Biochemist: The target is a protein annotated as a fatty acid desaturase, with this sequence: MDFIDVNAIRNWHAHVYFDAASRDAAWTFRQTIEARFGAIIELGRFHERPVGPHPAWSYQIAFGAAQFDEIVPWLVLNHGALDIFLHPNTGDDLRDHRDSAVWIGKSYALNLDALAR

The binder is a nanobody, numbered sequentially rather than by an antibody scheme, and starts as: QVQLVESGGGLVQPGGSLRLSCAASGFFFGVSKMYWVRQPPGKGLEWVSGIDGYPDDTIYADSVEGRFTIIRDNDKKMVYLQMTSLKTEDTAVYYCAKGEMYSGQLWPDYEGQGTQVTVSS

This is the structural model for those sequences.
């Protein structure tokens, strides 16, 4: 069995999922993330609709391998009722979202057709 | 505060060359996916080129492939679009954008104000 070297990971995305009922909690969490980590992450737009493969409303947190051990444990401990989809970026979008998915909280079925076409 | 500022547009003759610049600030630039999009006169936005955090991982619209080159400089927080063999149909306002591309559609998080490129005799 051939294993993929972790050096294939170029960066990471964490997507914080929410909906109309959890919108205010998600926004407050986003403000906290920006205040604590803004200098070492790229924080995406607060999408109040599903975009791309994501079946819920969401915003993206992008970071490098060097920032993983600071950001991800904090998300694991502090996500509360918000669910987070974490995946690596290796250049293979379908594999990254389908096969290398990490869920903090509940998992969701992604719209993978948005990635293949 | 995230800012993207385009520059380098102008008037150029068909067959000419031009280099657009995009200065980025207010975010951790090194992992960004960055794009150039354009709006031709009387038309909607169309994507032109994209680059992720690795300079060799680039994409191009069919209409510009082989003529345009997207380049990034993470140290200077700059993205460039090197345009050659320009045609009149390349006339547009060109925008630098940060976001994600899904199924040929760009979902921008941020975009600049644009720079005008006019290709005419």
């Amino acid at each position: 069995m051939d294993f993929i070297d972790v050096n294939a990971i170029r960066n990471w995305h964490a997507h914080v999922y929410f909906d109309a009922a959890s919108r205010d909690a998600a926004w407050t969490f986003r403000q906290t993330i920006e205040a604590r980590f803004g200098a070492i992450i790229e924080l995406g737009r607060f999408h109040e609709r599903p975009v791309g493969p994501h079946p819920a409303w969401s915003y993206q947190i992008a970071f490098g391998a060097a920032q993983f051990d600071e950001i991800v444990p904090w998300l694991v401990l502090n996500h509360g009722a918000l669910d987070i989809f974490l995946h690596p970026n290796t250049g293979d979008d379908l594999r990254d979202h389908r096969d290398s998915a990490v869920w903090i909280g509940k998992s969701y079925a992604l719209n993978l057709d948005a990635l293949a076409r | 505060q995230v800012q993207l500022v385009e520059s380098g547009g102008g008037l150029v003759q068909p067959g000419g060359s031009l280099r657009l610049s995009c200065a980025a600030s207010g975010f951790f630039f090194g992992v960004s996916k960055m794009y150039w999009v354009r709006q031709p006169p009387g038309k909607g936005l169309e994507w032109v080129s994209g680059i992720d955090g690795y300079p060799d991982d680039t994409i191009y619209a069919d209409s510009v492939e082989g003529r345009f080159t997207i380049i990034r400089d993470n140290d200077k927080k700059m993205v460039y679009l090197q345009m050659t063999s320009l045609k009149t149909e390349d006339t547009a306002v060109y925008y630098c954008a940060k976001g994600e591309m899904y199924s040929g559609q760009l979902w921008p998080d941020y975009e600049g104000q644009g720079t005008q490129v006019t290709v005419s005799s």

Where is the site?

Structural biologist: It spans the target's loop residues from Ile41 to His54, strand residues including Arg10 and Gln60, and helical residues including Ala114. Every structure and outcome we discuss is a computational prediction, not a measurement.

Biochemist: The first trial puts tyrosine in place of the binder's Trp107, which rests on target Arg49 and Val51. Briefly, its effect on binding?

Structural biologist: It improves predicted binding and becomes the running best. Tyrosine touches the same two residues, so the contacts don't explain the gain.

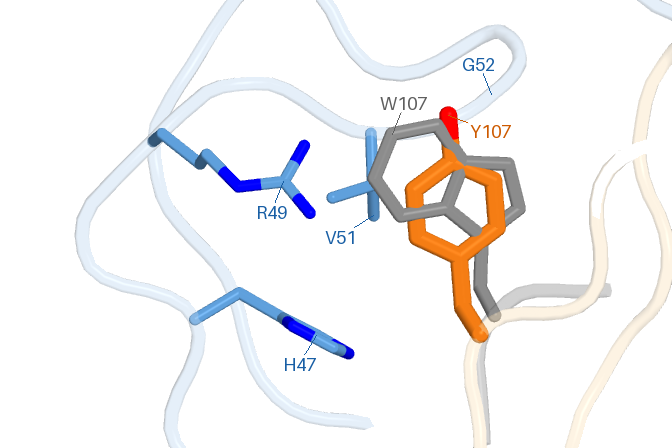
Tyrosine (orange, new) in place of binder Trp107 (gray, old), with target His47, Arg49, Val51 and Gly52 in blue. Only one of the repeated predictions is pictured each time, with dashes for its possible hydrogen bonds; a bond that most other predictions lack is treated as absent in the text.

Biochemist: Binder Ser103 hydrogen-bonds to the backbone of target Ala114. With glycine in its place, does the binder hold on any differently?

Structural biologist: Not really; the prediction is about the same, so serine stays. Glycine bonds to that alanine through its backbone, suggesting the hydroxyl is dispensable.

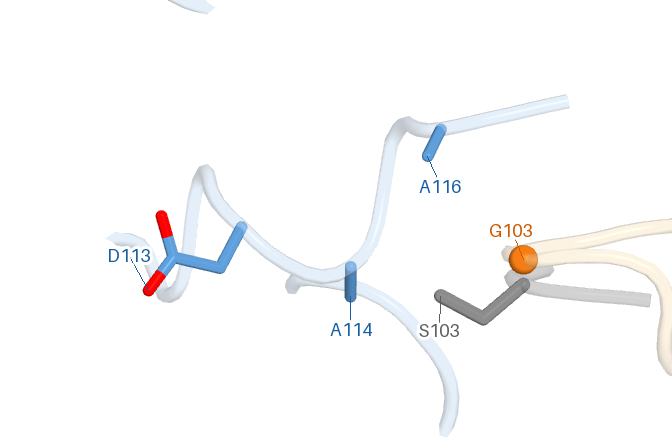
Glycine in place of binder Ser103, with target Asp113, Ala114 and Ala116.

Biochemist: Binder Tyr102 lies against target Gly52, Pro53 and Leu115. Would you say valine in its place pushes affinity up or down?

Structural biologist: Far down, as modelled, so tyrosine stays. No reliable bound arrangement emerges. A short, branched side chain probably cannot span the surface the ring covers.

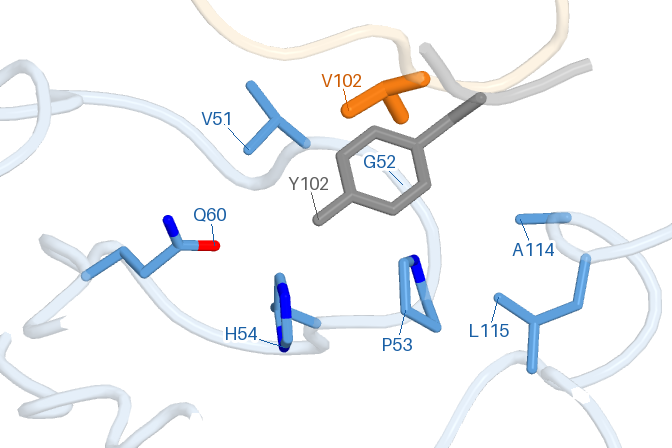
Valine in place of binder Tyr102, with target Gly52, Pro53, His54 and Leu115.

Biochemist: Does methionine in place of binder Tyr107, which touches target Arg49 and Val51, give better affinity than the running best?

Structural biologist: No, much poorer predicted affinity, and it is dropped. The binder cannot be placed with confidence, which suggests a flexible hydrophobic chain is no substitute for a flat ring.

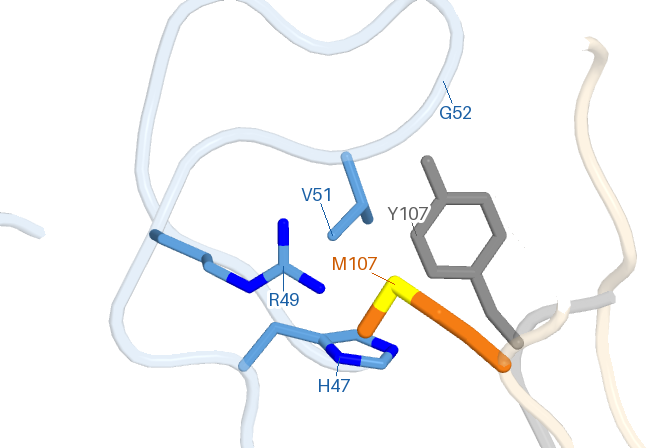
Methionine in place of binder Tyr107, with target Arg49 and Val51.

Biochemist: Binder Phe28 sits against target Ile40, Ile41 and Gln67. What does asparagine in its place do for binding?

Structural biologist: It improves computed binding and is carried forward. Asparagine still touches both isoleucines, and hydrogen-bonds to their backbones and to target Gln67. This patch may reward a polar partner for its exposed backbone. Elsewhere, binder Glu100 gains a bond to target His47, though some other contacts go.

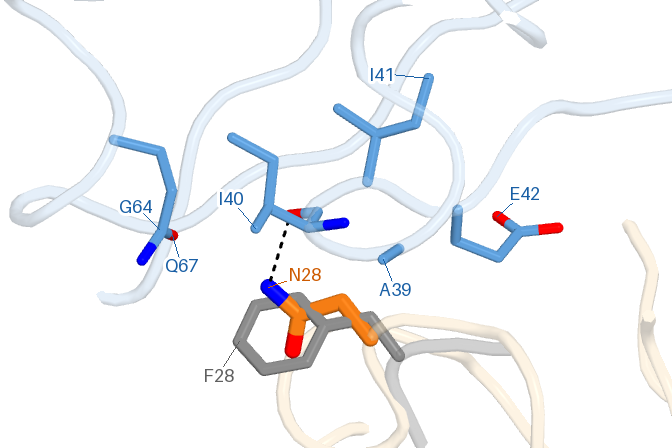
Asparagine in place of binder Phe28, with target Ile40, Ile41 and Gln67.

Biochemist: Now three binder mutations together: valine in place of Gly53, glycine in place of Ser103 and tryptophan in place of Tyr107. Gly53 has no steady partner, Ser103 now only grazes target Ala114, and Tyr107 touches target His47 and Val51. Does the hold change?

Structural biologist: Yes, it is predicted to hold better, and all three enter the running best. Valine meets target Arg10, glycine makes a backbone bond with target Ala114, and tryptophan covers target Val51 and Gly52. Valine's added packing may help, but this trial cannot apportion the credit.

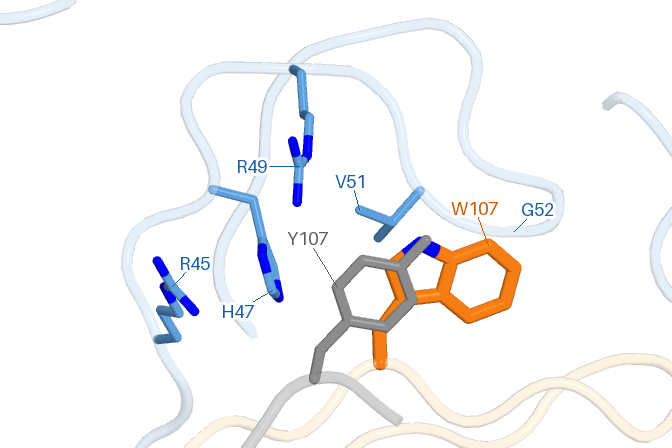
Tryptophan in place of binder Tyr107, with target His47, Val51 and Gly52.

Biochemist: Binder Asp109 touches target Gly44 and Arg45, bonds to the latter's backbone, and lies near the like-charged target Glu42. Does asparagine in its place move affinity up or down?

Structural biologist: Down, by prediction, so aspartate stays. Asparagine bonds instead to target Glu42 and the Leu43 backbone. Giving up the positively charged arginine as a partner may cost more than relieving the repulsion gains.

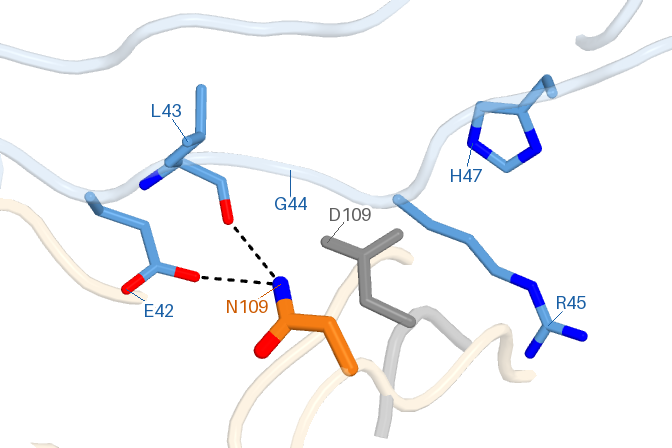
Asparagine in place of binder Asp109, with target Glu42, Leu43 and Arg45.

Biochemist: Binder Tyr102 now touches target Gly52, Pro53, His54 and Leu115, and hydrogen-bonds to the histidine. Does glutamate in its place beat the running best?

Structural biologist: No, expected affinity is far poorer, and tyrosine stays. There is no trustworthy pose to inspect, but a charged group probably suits this largely nonpolar patch much less than a ring does.

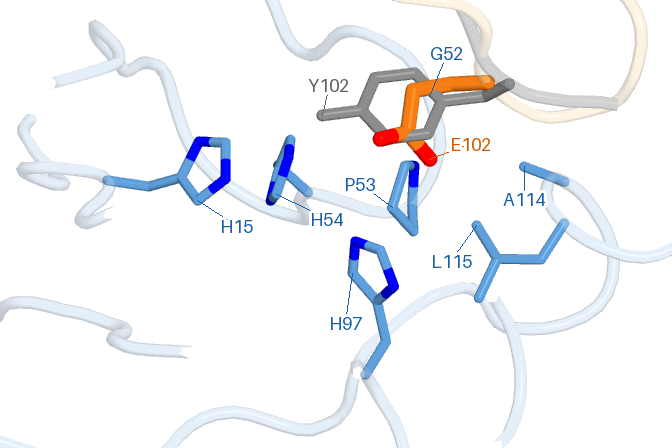
Glutamate in place of binder Tyr102, laid onto the earlier design's pose, with target Gly52, Pro53, His54 and Leu115.

Biochemist: Binder Glu100 hydrogen-bonds to target His47 and leans on target Gln60. In short, how does tyrosine in its place affect binding?

Structural biologist: It severely impairs modelled binding and is set aside. Tyrosine touches target His47, Val51 and Gln60 and bonds to the glutamine's backbone, but the histidine bond is gone. The added packing apparently cannot replace the carboxylate.

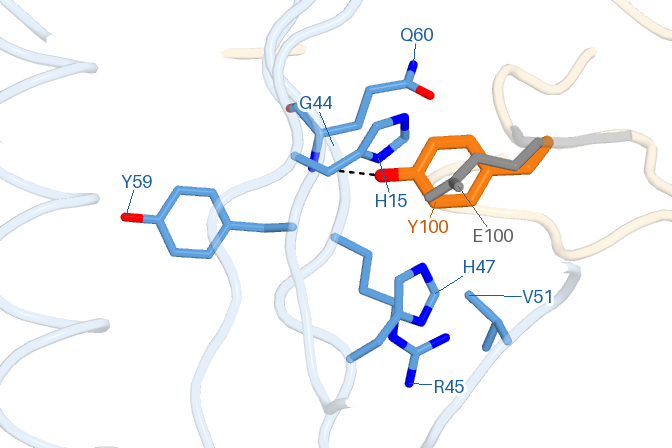
Tyrosine in place of binder Glu100, with target His47, Val51 and Gln60.

Biochemist: If we put arginine in place of binder Val53, which rests on target Arg10, does the binder hold differently?

Structural biologist: Yes, it loses much of its predicted hold, so valine stays. Arginine only brushes target Asn11, Phe63, Gly64 and Gln67. A long, positive side chain is probably unwelcome beside the target's own arginine.

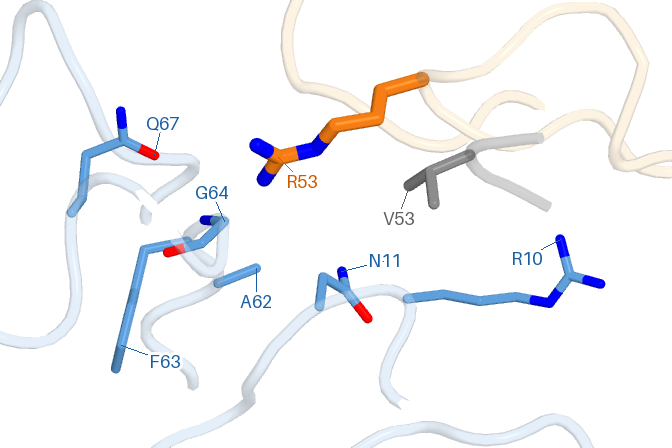
Arginine in place of binder Val53, with target Arg10, Asn11, Phe63 and Gln67.

Biochemist: I'd welcome your view on histidine in place of binder Phe27, which lies against target Glu42. Affinity up or down?

Structural biologist: Sharply down in the prediction, so phenylalanine stays. Histidine makes only glancing contact with target Gly38, Ile41 and Glu42. Its smaller, more polar ring likely covers the glutamate's carbon chain less well.

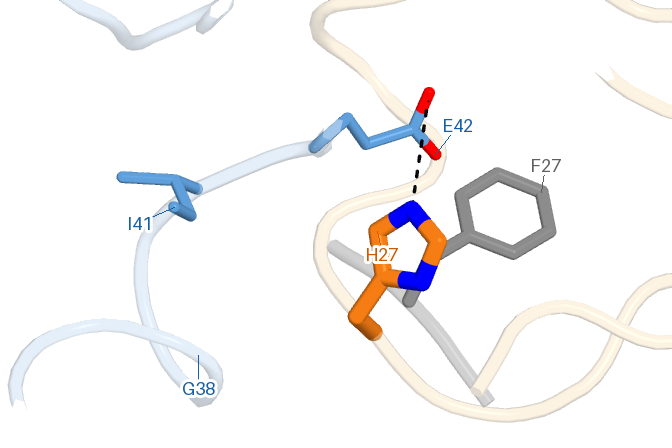
Histidine in place of binder Phe27, with target Gly38, Ile41 and Glu42.

Biochemist: Binder Gly104 has no lasting contact with the target. Does leucine in its place give better affinity than the running best?

Structural biologist: No, far poorer computed affinity, and glycine stays. Leucine finds no steady partner either, so contacts don't explain it. Perhaps the binder's loop needs glycine's backbone freedom.

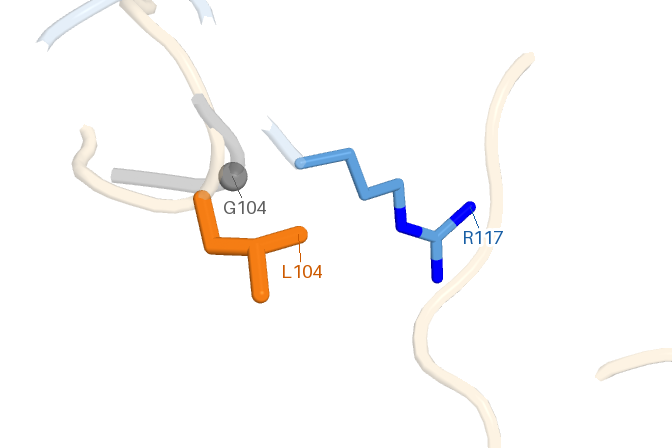
Leucine in place of binder Gly104, with target Arg117.

Biochemist: Binder Trp107 currently covers target Val51 and Gly52. What does tyrosine in its place do to binding in this background?

Structural biologist: It improves predicted binding and joins the running best. Tyrosine keeps only the valine contact, so the reason isn't evident from the contacts. The result does suggest that the earlier triple mutation gained despite its tryptophan.

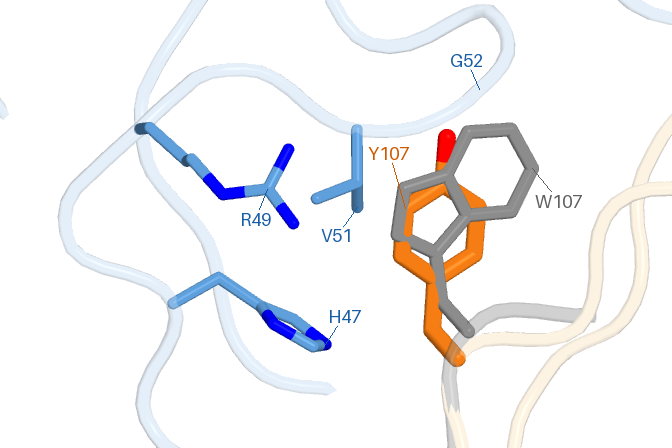
Tyrosine in place of binder Trp107, with target Val51 and Gly52.

Biochemist: Binder Gly103 bonds backbone to backbone with target Ala114. With leucine in its place, is the hold any different?

Structural biologist: Yes, the modelled hold is much weaker, so glycine stays. Leucine touches the alanine, but the backbone bond disappears, as does binder Asp52's salt bridge to target Arg10. Since serine and glycine fare alike here, bulk is the likely problem.

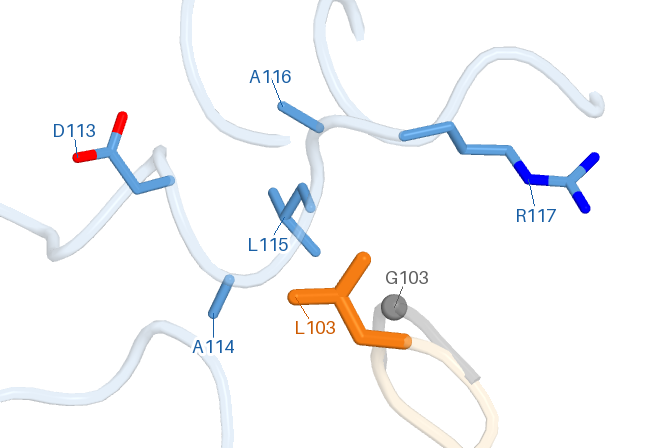
Leucine in place of binder Gly103, with target Ala114 and Leu115.

Biochemist: Binder Asn28 touches target Ile40 and Ile41 and bonds to both backbones. Which way would leucine in its place push affinity?

Structural biologist: Steeply down, as computed, and asparagine stays. Leucine keeps the packing but trades those two bonds for a backbone bond to target Glu42. Phenylalanine also trails asparagine, so hydrophobic contact alone seems insufficient.

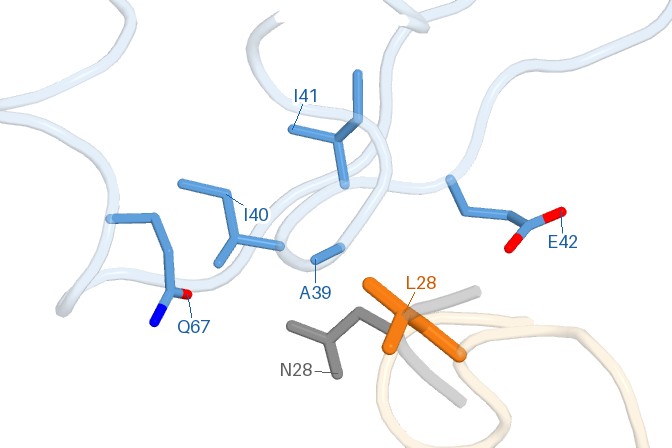
Leucine in place of binder Asn28, with target Ile40, Ile41 and Glu42.

Biochemist: Take threonine in place of that same Asn28, leucine in place of binder Val31 and isoleucine in place of binder Pro108. The valine touches target Ala62 and Phe63 and makes a backbone bond to target Asn11; the proline's backbone bonds to target Arg45. Is affinity better than the running best's?

Structural biologist: No, it is predicted to be far poorer, and none is kept. Threonine bonds to target Ile41 and Glu42 but leaves Ile40. Leucine adds contact with target Ile41 but loses the Asn11 bond, while isoleucine keeps proline's bond. The lost bonds may matter, but no single mutation can be blamed.

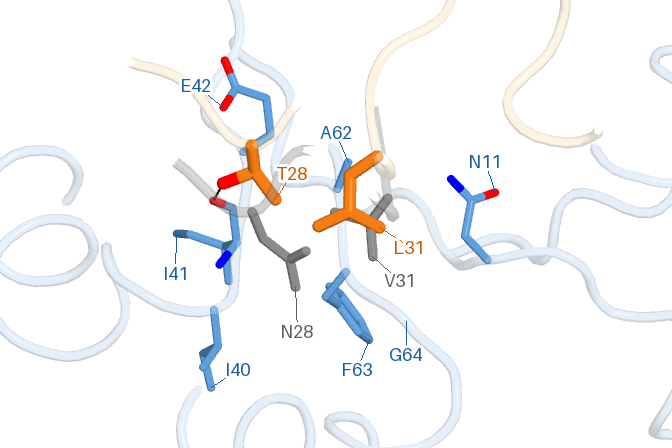
Leucine in place of binder Val31 and threonine in place of binder Asn28, with target Asn11, Ile40, Ile41, Ala62 and Phe63.

Biochemist: Briefly, leucine in place of binder Tyr107, which rests on target Val51, and its effect on binding?

Structural biologist: It greatly impairs predicted binding, so tyrosine stays. Leucine merely skims target Arg49, and binder Tyr102 and Gly103 lose contacts too. Taken with methionine's result, this suggests an aromatic ring here helps seat the whole loop.

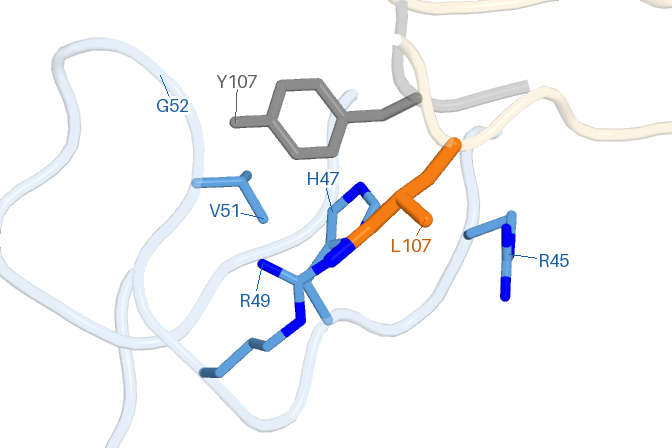
Leucine in place of binder Tyr107, with target Arg49 and Val51.

Biochemist: Which design ranks highest overall?

Structural biologist: The one with asparagine in place of Phe28, valine in place of Gly53, glycine in place of Ser103 and tyrosine in place of Trp107. Its predicted binding is far better than the start's, and its interface is confidently modelled. Its sequence is: QVQLVESGGGLVQPGGSLRLSCAASGFNFGVSKMYWVRQPPGKGLEWVSGIDVYPDDTIYADSVEGRFTIIRDNDKKMVYLQMTSLKTEDTAVYYCAKGEMYGGQLYPDYEGQGTQVTVSS

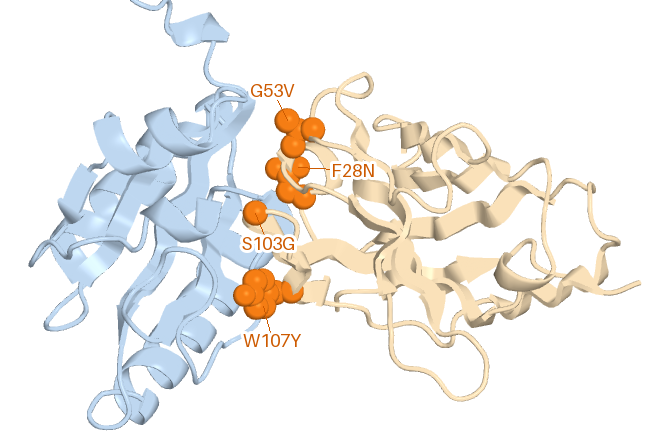
The whole final complex, with the target pale blue, the binder pale orange and side chains that differ from the start as orange spheres.

Biochemist: So what does this target want from a binder?

Structural biologist: The predictions favor two binder tyrosines: Tyr102 across target Gly52, Pro53, His54 and Leu115, and Tyr107 on target Val51. Between them they favor small residues, glycine or serine at 103 and glycine at 104. They also favor specific polar partners: binder Asn28 for the backbone of target Ile40 and Ile41, binder Glu100 for target His47, and binder Asp109 for target Arg45.

Two target charges get both packing and an opposite charge. Target Glu42 meets binder Phe27 and Lys98, while target Arg10 meets binder Val53, Tyr54, Asp52 and Asp57, though no trial tests those salt bridges directly.

On the binder, the predictions argue against losing the rings at 102 and 107, bulk at 103 or 104, large hydrophobic residues at 28, histidine at 27, arginine at 53, and giving up the acids at 100 and 109.